# Editing a minibinder against a Trichoplax diphosphatase

The target was diphosphoinositol-polyphosphate diphosphatase from Trichoplax.

Target sequence: MVKTYYPDGFRKRAGCVCFRDDTEREILLVSSIKSPNSWTIPSGSVEPKEEFHQAAVREVVEEAGVKGVLGRCIGVFDYTEKKRRTTLYALLVTEMFDEWKDMDRGRKRKWFIKSNILPNLKPNERGWMCRALQIDQ

Starting binder: MTREEEIELMRSSFYFYLEQLRERGRDSPEEFRKAFPRIKRWYGRQGFDEEDVERTLSEVLEAALAKLQ

Co-folded model of the target and the binder:
Amino acid sequence: MVKTYYPDGFRKRAGCVCFRDDTEREILLVSSIKSPNSWTIPSGSVEPKEEFHQAAVREVVEEAGVKGVLGRCIGVFDYTEKKRRTTLYALLVTEMFDEWKDMDRGRKRKWFIKSNILPNLKPNERGWMCRALQIDQ
Amino acid sequence: MTREEEIELMRSSFYFYLEQLRERGRDSPEEFRKAFPRIKRWYGRQGFDEEDVERTLSEVLEAALAKLQ
């Protein structure tokens, strides 16, 4: 798999905050393959000749088995330790597949109440997700 | 995002949603017209320009309805 990078060496990544409906009260998270008890936003590398929004849609199909309507860019978030920069979009989920690519790798998906997602997220995602979604701590 | 990027995002996303309904056998005028106010409301709540939302989604809806005939 060929990865793409910003000029400063950060890896280009994209994904979606997947909402169950237009109230945005529930968010779909996926389990981490490396740390199955941790949950994360479905996201991954932007491929060559792929726009960020295209990568975001592909990643949620592959990792979470969902499709939907793209909305706003929620933000761009750095994980400096790993040199990753992730662009996240809102997605209104309109279809959930019973079988998807990462299911075969043991990846699970689960709906979480937005106000309760922080303890379930990977530590590096908590700070910026809290600010991006305006969650009171 | 620029205004132009927002318009293209809405156009392509709504187009593919209506195609998704078609693939699932829900390609009636009733189903397509039901989808419109839901998606329009969601974009409006996100601060997309009201006229851009209305025009863009209406264009996609009208094209999709024309194909059903």

All structures and binding changes here were computed, not measured.

## Step 1: L9S/Q20H/R41K

Let's talk about L9S/Q20H/R41K. It was predicted to hurt binding. On the binder's first helix, Leu9 had rested against the target's Leu70 and Gly71, whereas the small, polar serine only grazed Leu70. His20 kept Gln20's hydrogen bond to target Glu95 but lost the one to Thr94. On the second helix, Lys41 preserved the salt bridge to target Asp22. Lost packing and hydrogen bonding could both have contributed, and the starting design stayed.

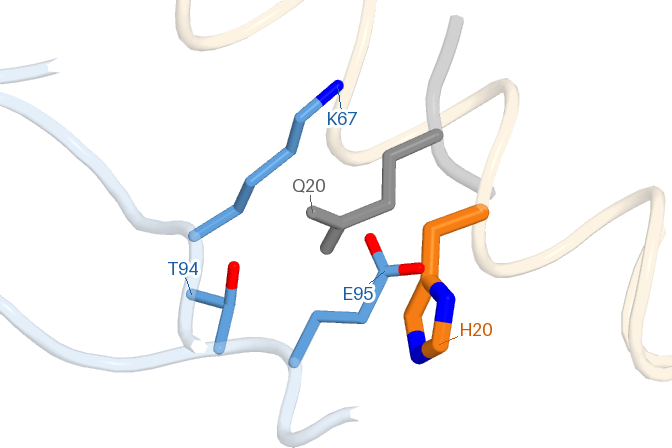
Q20H beside target Lys67, Thr94 and Glu95, with the old side chain gray, the new one orange and the target's residues blue. Dashes in these pictures mark polar contacts in a single prediction; the discussion ignores those that don't recur across predictions.

## Step 2: W42R

Relative to the best design so far, W42R made the predicted interaction much weaker. Trp42, on the binder's second helix, had covered a largely nonpolar patch of the target including Val69, Leu70, Gly71, Ala90, Leu91 and Leu92, while hydrogen bonding to Glu24. Arginine formed salt bridges with target Asp22 and Glu24, but of that patch it touched only Leu92, and its positive charge sat near target Arg72. In this design, the salt bridges apparently could not replace the broad aromatic ring. The edit was dropped.

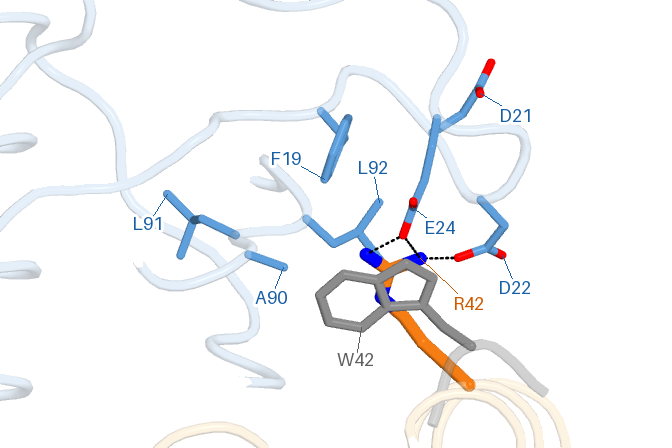
W42R with target Asp22, Glu24, Ala90, Leu91 and Leu92.

## Step 3: Q20L

The sequence containing Q20L was predicted to bind more loosely. The binder's Gln20 had hydrogen bonded to Thr94 and Glu95 on a target strand. Leucine still lay against Glu95, but a hydrocarbon side chain can make neither bond. This polar spot seemed to suit an amide better, and glutamine stayed.

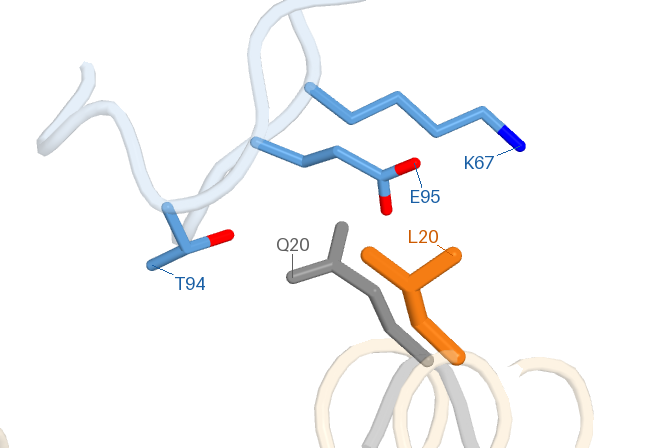
Q20L near target Lys67, Thr94 and Glu95.

## Step 4: L9I/F16N/W42R

Introducing L9I/F16N/W42R brought an improvement in predicted binding. The binder's Ile9 kept leucine's contact with target Leu70 and traded Gly71 for His53 and Tyr89, while binder Met1 settled against target Cys73 and Tyr89. Neither phenylalanine nor asparagine at position 16 touched the target consistently. Arg42 made the same contacts as in step 2.

Since W42R alone had been very costly, L9I, F16N or both evidently changed the balance. Isoleucine's new packing was an appealing explanation, but neither edit was tested alone. All three were carried forward.

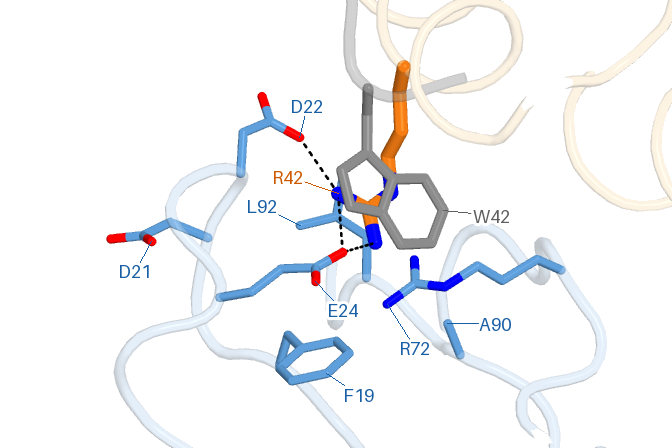
W42R with target Asp22, Glu24, Arg72, Ala90 and Leu92.

## Step 5: R24A

Let's talk about R24A. It left predicted binding about the same. Arg24, on the binder's first helix, had only brushed target Thr94 and Glu95, and alanine made no lasting contact. The long, charged side chain probably contributed little there. With nothing gained, the edit was not kept.

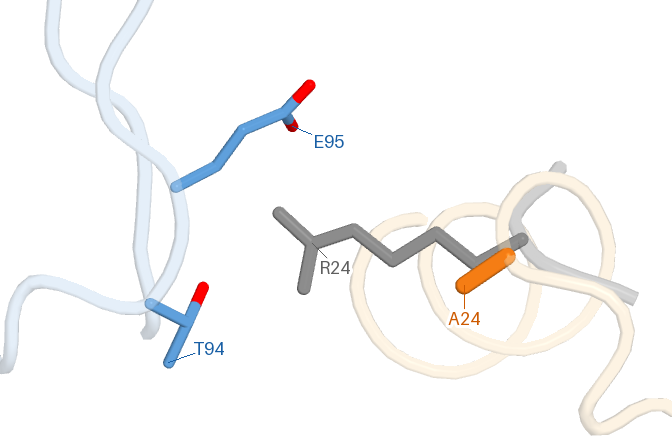
R24A near target Thr94 and Glu95.

## Step 6: E5Q/S13P/R38W

Compared with the best design so far, E5Q/S13P/R38W made the modelled interaction far weaker. The binder could not be placed reliably, so only the old contacts offered clues. Its Glu5 had skimmed target His53 and Tyr89, Ser13 had touched Val69 and hydrogen bonded to the Leu70 backbone, and Arg38 had paired with Asp22. Proline lacks serine's hydroxyl and tends to disrupt helices, while tryptophan cannot form a salt bridge. Either might have mattered, and the set was discarded.

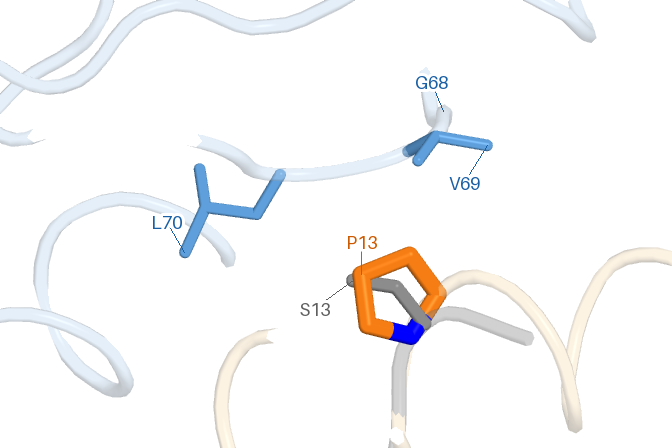
S13P, laid onto the earlier design's pose, beside target Gly68, Val69 and Leu70.

## Step 7: I9V/Y17F/F48L

The sequence containing I9V/Y17F/F48L bound much more loosely in the prediction, with no dependable bound structure. The binder's Ile9 had nestled against target His53, Leu70 and Tyr89, its Tyr17 against Val69 and Thr94, and its loop residue Phe48 against Gly71 and Arg72. Each edit looked mild, removing a carbon, removing a hydroxyl or replacing a ring with a smaller branched chain. Together they may have loosened the fit too much. None was kept.

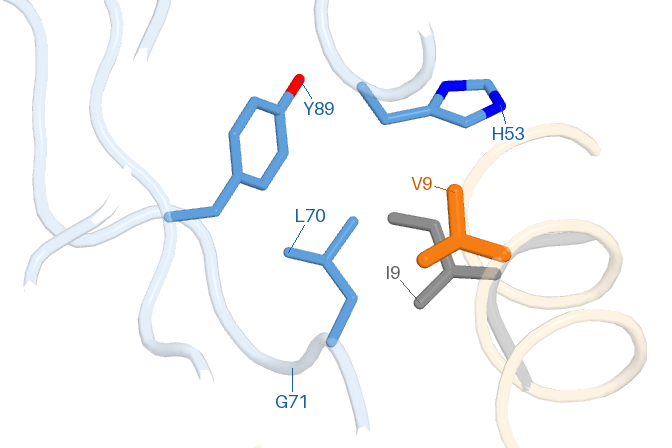
I9V, laid onto the earlier design's pose, with target His53, Leu70, Gly71 and Tyr89.

## Step 8: R24L/R42S/F48I

With R24L/R42S/F48I came a steep decline in predicted binding, and the binder's placement became uncertain. Serine could not reproduce Arg42's salt bridges to target Asp22 and Glu24, and isoleucine removed the flat ring that had lain on target Gly71 and Arg72. Binder Arg24 had been marginal, making it a less obvious suspect, although leucine was never tried there alone. The edits were dropped.

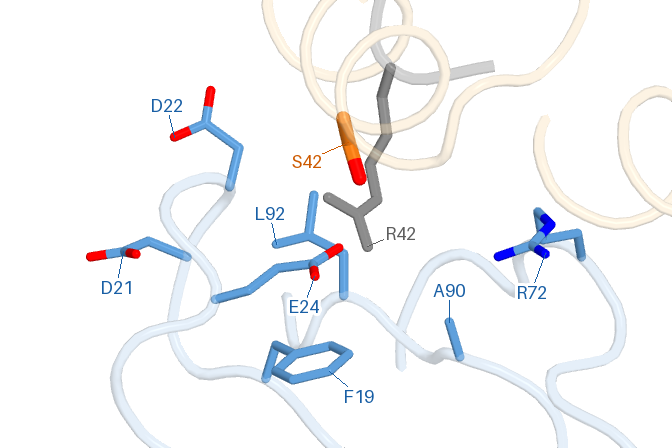
R42S with target Asp22, Glu24, Arg72 and Leu92.

## Step 9: S12T

Let's talk about S12T. It made no real difference to predicted binding. Position 12 lay on the binder's first helix, and neither serine nor threonine kept in contact with the target. The extra methyl group presumably had nothing on the target to press against. Serine stayed.

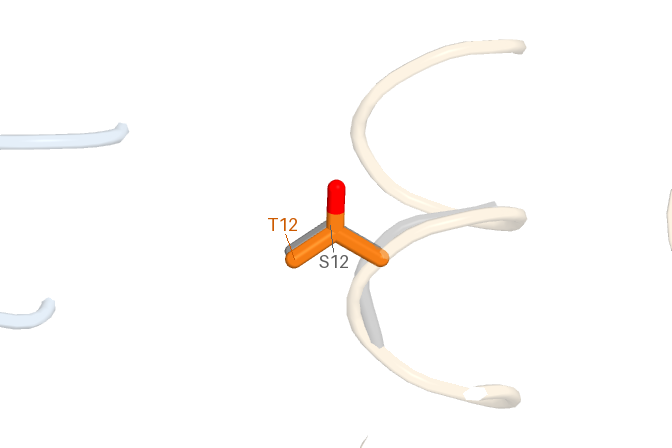
S12T, with no target residue close enough to be drawn.

## Step 10: E8H/S13A/R42K

Relative to the best design so far, E8H/S13A/R42K greatly weakened the computed interaction, leaving no trustworthy pose. The binder's Glu8 had touched and hydrogen bonded to target His53, and histidine removed its negative charge. Ala13 lacked the hydroxyl suited to bonding with the target's Leu70 backbone. Lys42 kept a positive charge but offered fewer ways to hydrogen bond than arginine. The effects could not be separated, and the set was discarded.

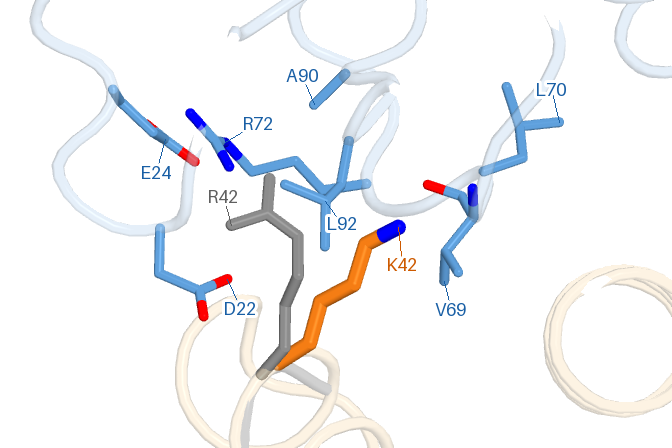
R42K, laid onto the earlier design's pose, with target Asp22, Glu24, Arg72 and Leu92.

## Step 11: E5L/R24K/Y43E

The sequence containing E5L/R24K/Y43E was expected to bind far more loosely, and its position on the target was unresolved. Binder Glu5 and Arg24 had made only glancing contacts. Tyr43, on the second helix, had leaned on target Val69 and hydrogen bonded to the Leu70 backbone. A shorter, negatively charged glutamate would suit that nonpolar spot poorly, making Y43E a plausible but unproven cause. Nothing was carried forward.

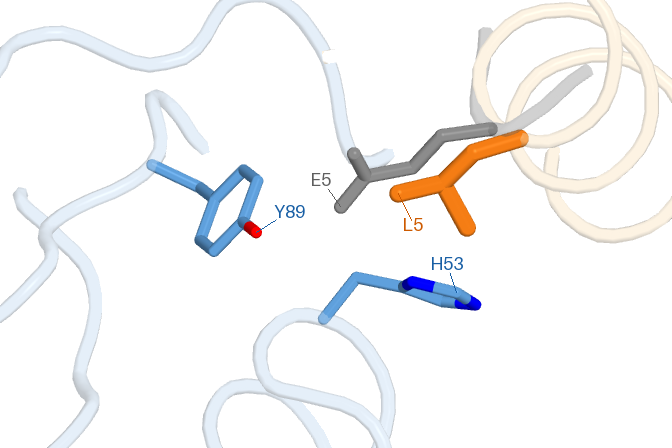
E5L, laid onto the earlier design's pose, near target His53 and Tyr89.

## Step 12: R38M/I39V/Q46L

Introducing R38M/I39V/Q46L produced a large drop in predicted binding and no reliable complex. All three sat on the binder's second helix. Methionine removed the charge that had paired with target Asp22, and valine shortened a side chain that had touched Val69. Leucine removed Gln46's amide, which had hydrogen bonded to both the backbone and side chain of target Arg72. These losses may have added up, and the edits were dropped.

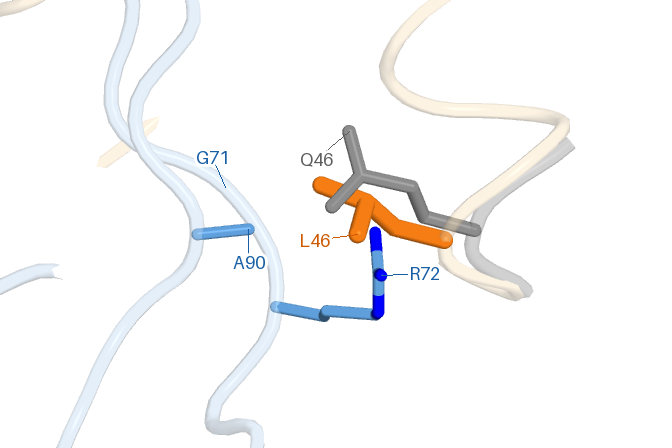
Q46L, laid onto the earlier design's pose, with target Gly71, Arg72 and Ala90.

## Step 13: P37R

Let's talk about P37R. It was predicted to help binding. Neither proline nor arginine at this position on the binder's second helix held a contact with the target, and binder Gln46 even lost its hydrogen bond to the target's Arg72 side chain. The contacts did not explain the gain. Removing proline may have steadied the helix that presented Arg38, Arg42 and Tyr43. The edit joined the best design so far.

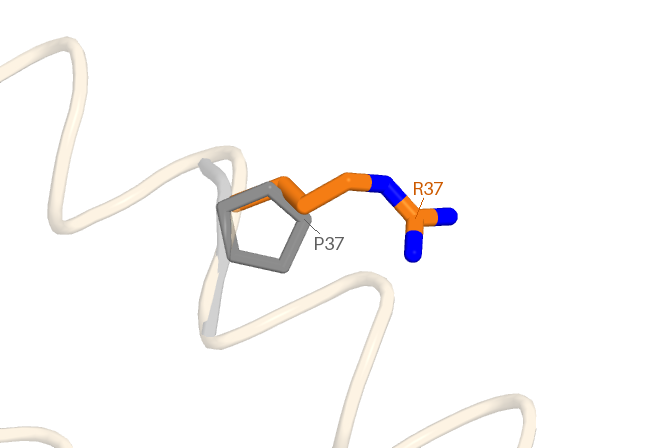
P37R, with no target residue near enough to be drawn.

## Step 14: R38E/R42Q/Y43R

Against the best design so far, R38E/R42Q/Y43R made the predicted interaction much weaker, with no credible pose. Glu38 put a negative charge where the binder had paired with target Asp22, and Gln42 removed another positive charge facing Asp22 and Glu24. Arg43 replaced the aromatic ring on target Val69 with a charged chain. Repulsion and lost packing were both possible causes. None of the edits was kept.

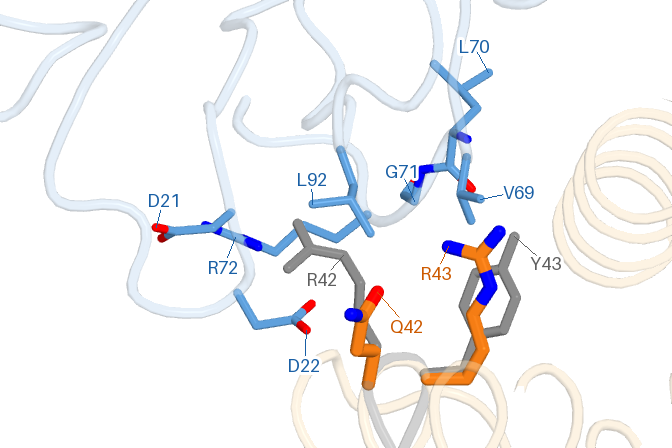
R42Q and Y43R, laid onto the earlier design's pose, with target Asp22, Val69, Leu70, Arg72 and Leu92.

## Step 15: R42N

The sequence containing R42N bound about as tightly in the prediction. Asparagine gave up arginine's salt bridges and its contact with target Leu92, but hydrogen bonded to Asp22 and no longer put a positive charge near Arg72. Binder Gln46 also regained its bond to the Arg72 side chain. These changes may have cancelled out. Arginine stayed, but its charge was evidently dispensable here, which cautioned against blaming position 42 alone for the earlier combined losses.

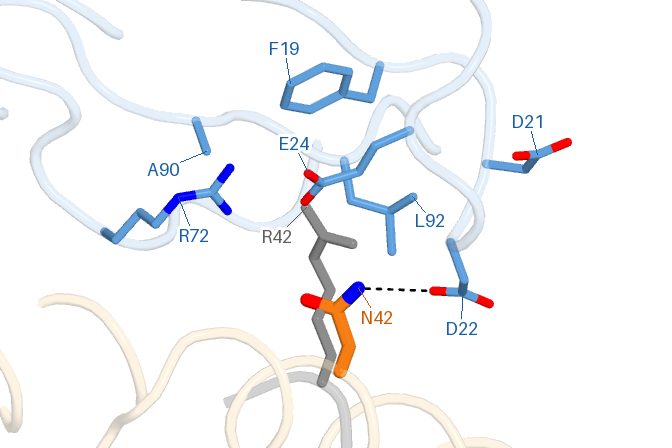
R42N with target Asp22, Glu24, Arg72 and Leu92.

## Step 16: E23L/R24I/R42Q

Introducing E23L/R24I/R42Q led to a sharp decline in predicted binding, and the binder could not be positioned with confidence. Its Glu23 had sat near the like-charged target Glu95, and its Arg24 had by now formed a hydrogen bond to the Thr94 backbone. The edits made both positions nonpolar and removed Arg42's salt bridges. Since R24A and R42N had each been tolerated, those lost contacts did not readily explain so large a fall. The set was discarded.

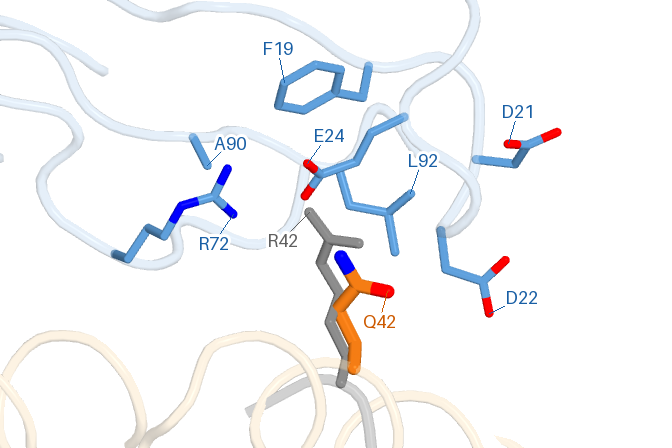
R42Q with target Asp22, Glu24, Arg72 and Leu92.

## The final design

The best design overall came from step 13. It carried L9I/F16N/P37R/W42R and was predicted to bind far better than the starting binder, with a confidently modelled interface.

Final binder: MTREEEIEIMRSSFYNYLEQLRERGRDSPEEFRKAFRRIKRRYGRQGFDEEDVERTLSEVLEAALAKLQ

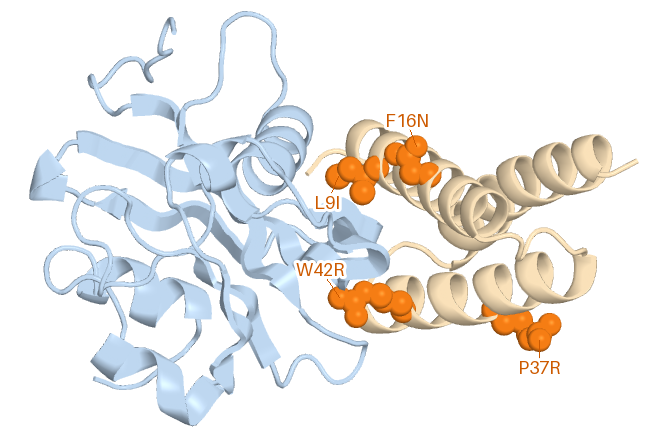
The final complex, with the target pale blue, the binder pale orange and the side chains that differ from the start as orange spheres.

## What this target wants

The predictions favored a binder that covered the target strand from Val69 to Arg72. Binder Ile9, Tyr17, Ile39, Tyr43 and Phe48 supplied nonpolar or aromatic packing, while Ser13, Tyr43 and Gln46 hydrogen bonded to the strand's backbone. Variants that trimmed these side chains or changed their chemistry fared poorly, though always with several edits at once.

At the edges, the predictions favored hydrogen-bonding glutamine over leucine at binder position 20, facing target Thr94 and Glu95. Positive residues at binder positions 38 and 42 complemented the acidic loop holding target Asp22 and Glu24. Position 42 depended on context, however: tryptophan far outperformed arginine in the starting design, and asparagine roughly matched arginine later. Away from the interface, arginine was favored over proline at binder position 37, while positions 12 and 24 tolerated threonine and alanine, respectively.

The predictions argued against stripping the hydrogen bonds from position 20 or trading broad packing for salt bridges alone. More tentatively, they discouraged proline at position 13, a charge at position 43 and an acidic residue facing target Asp22.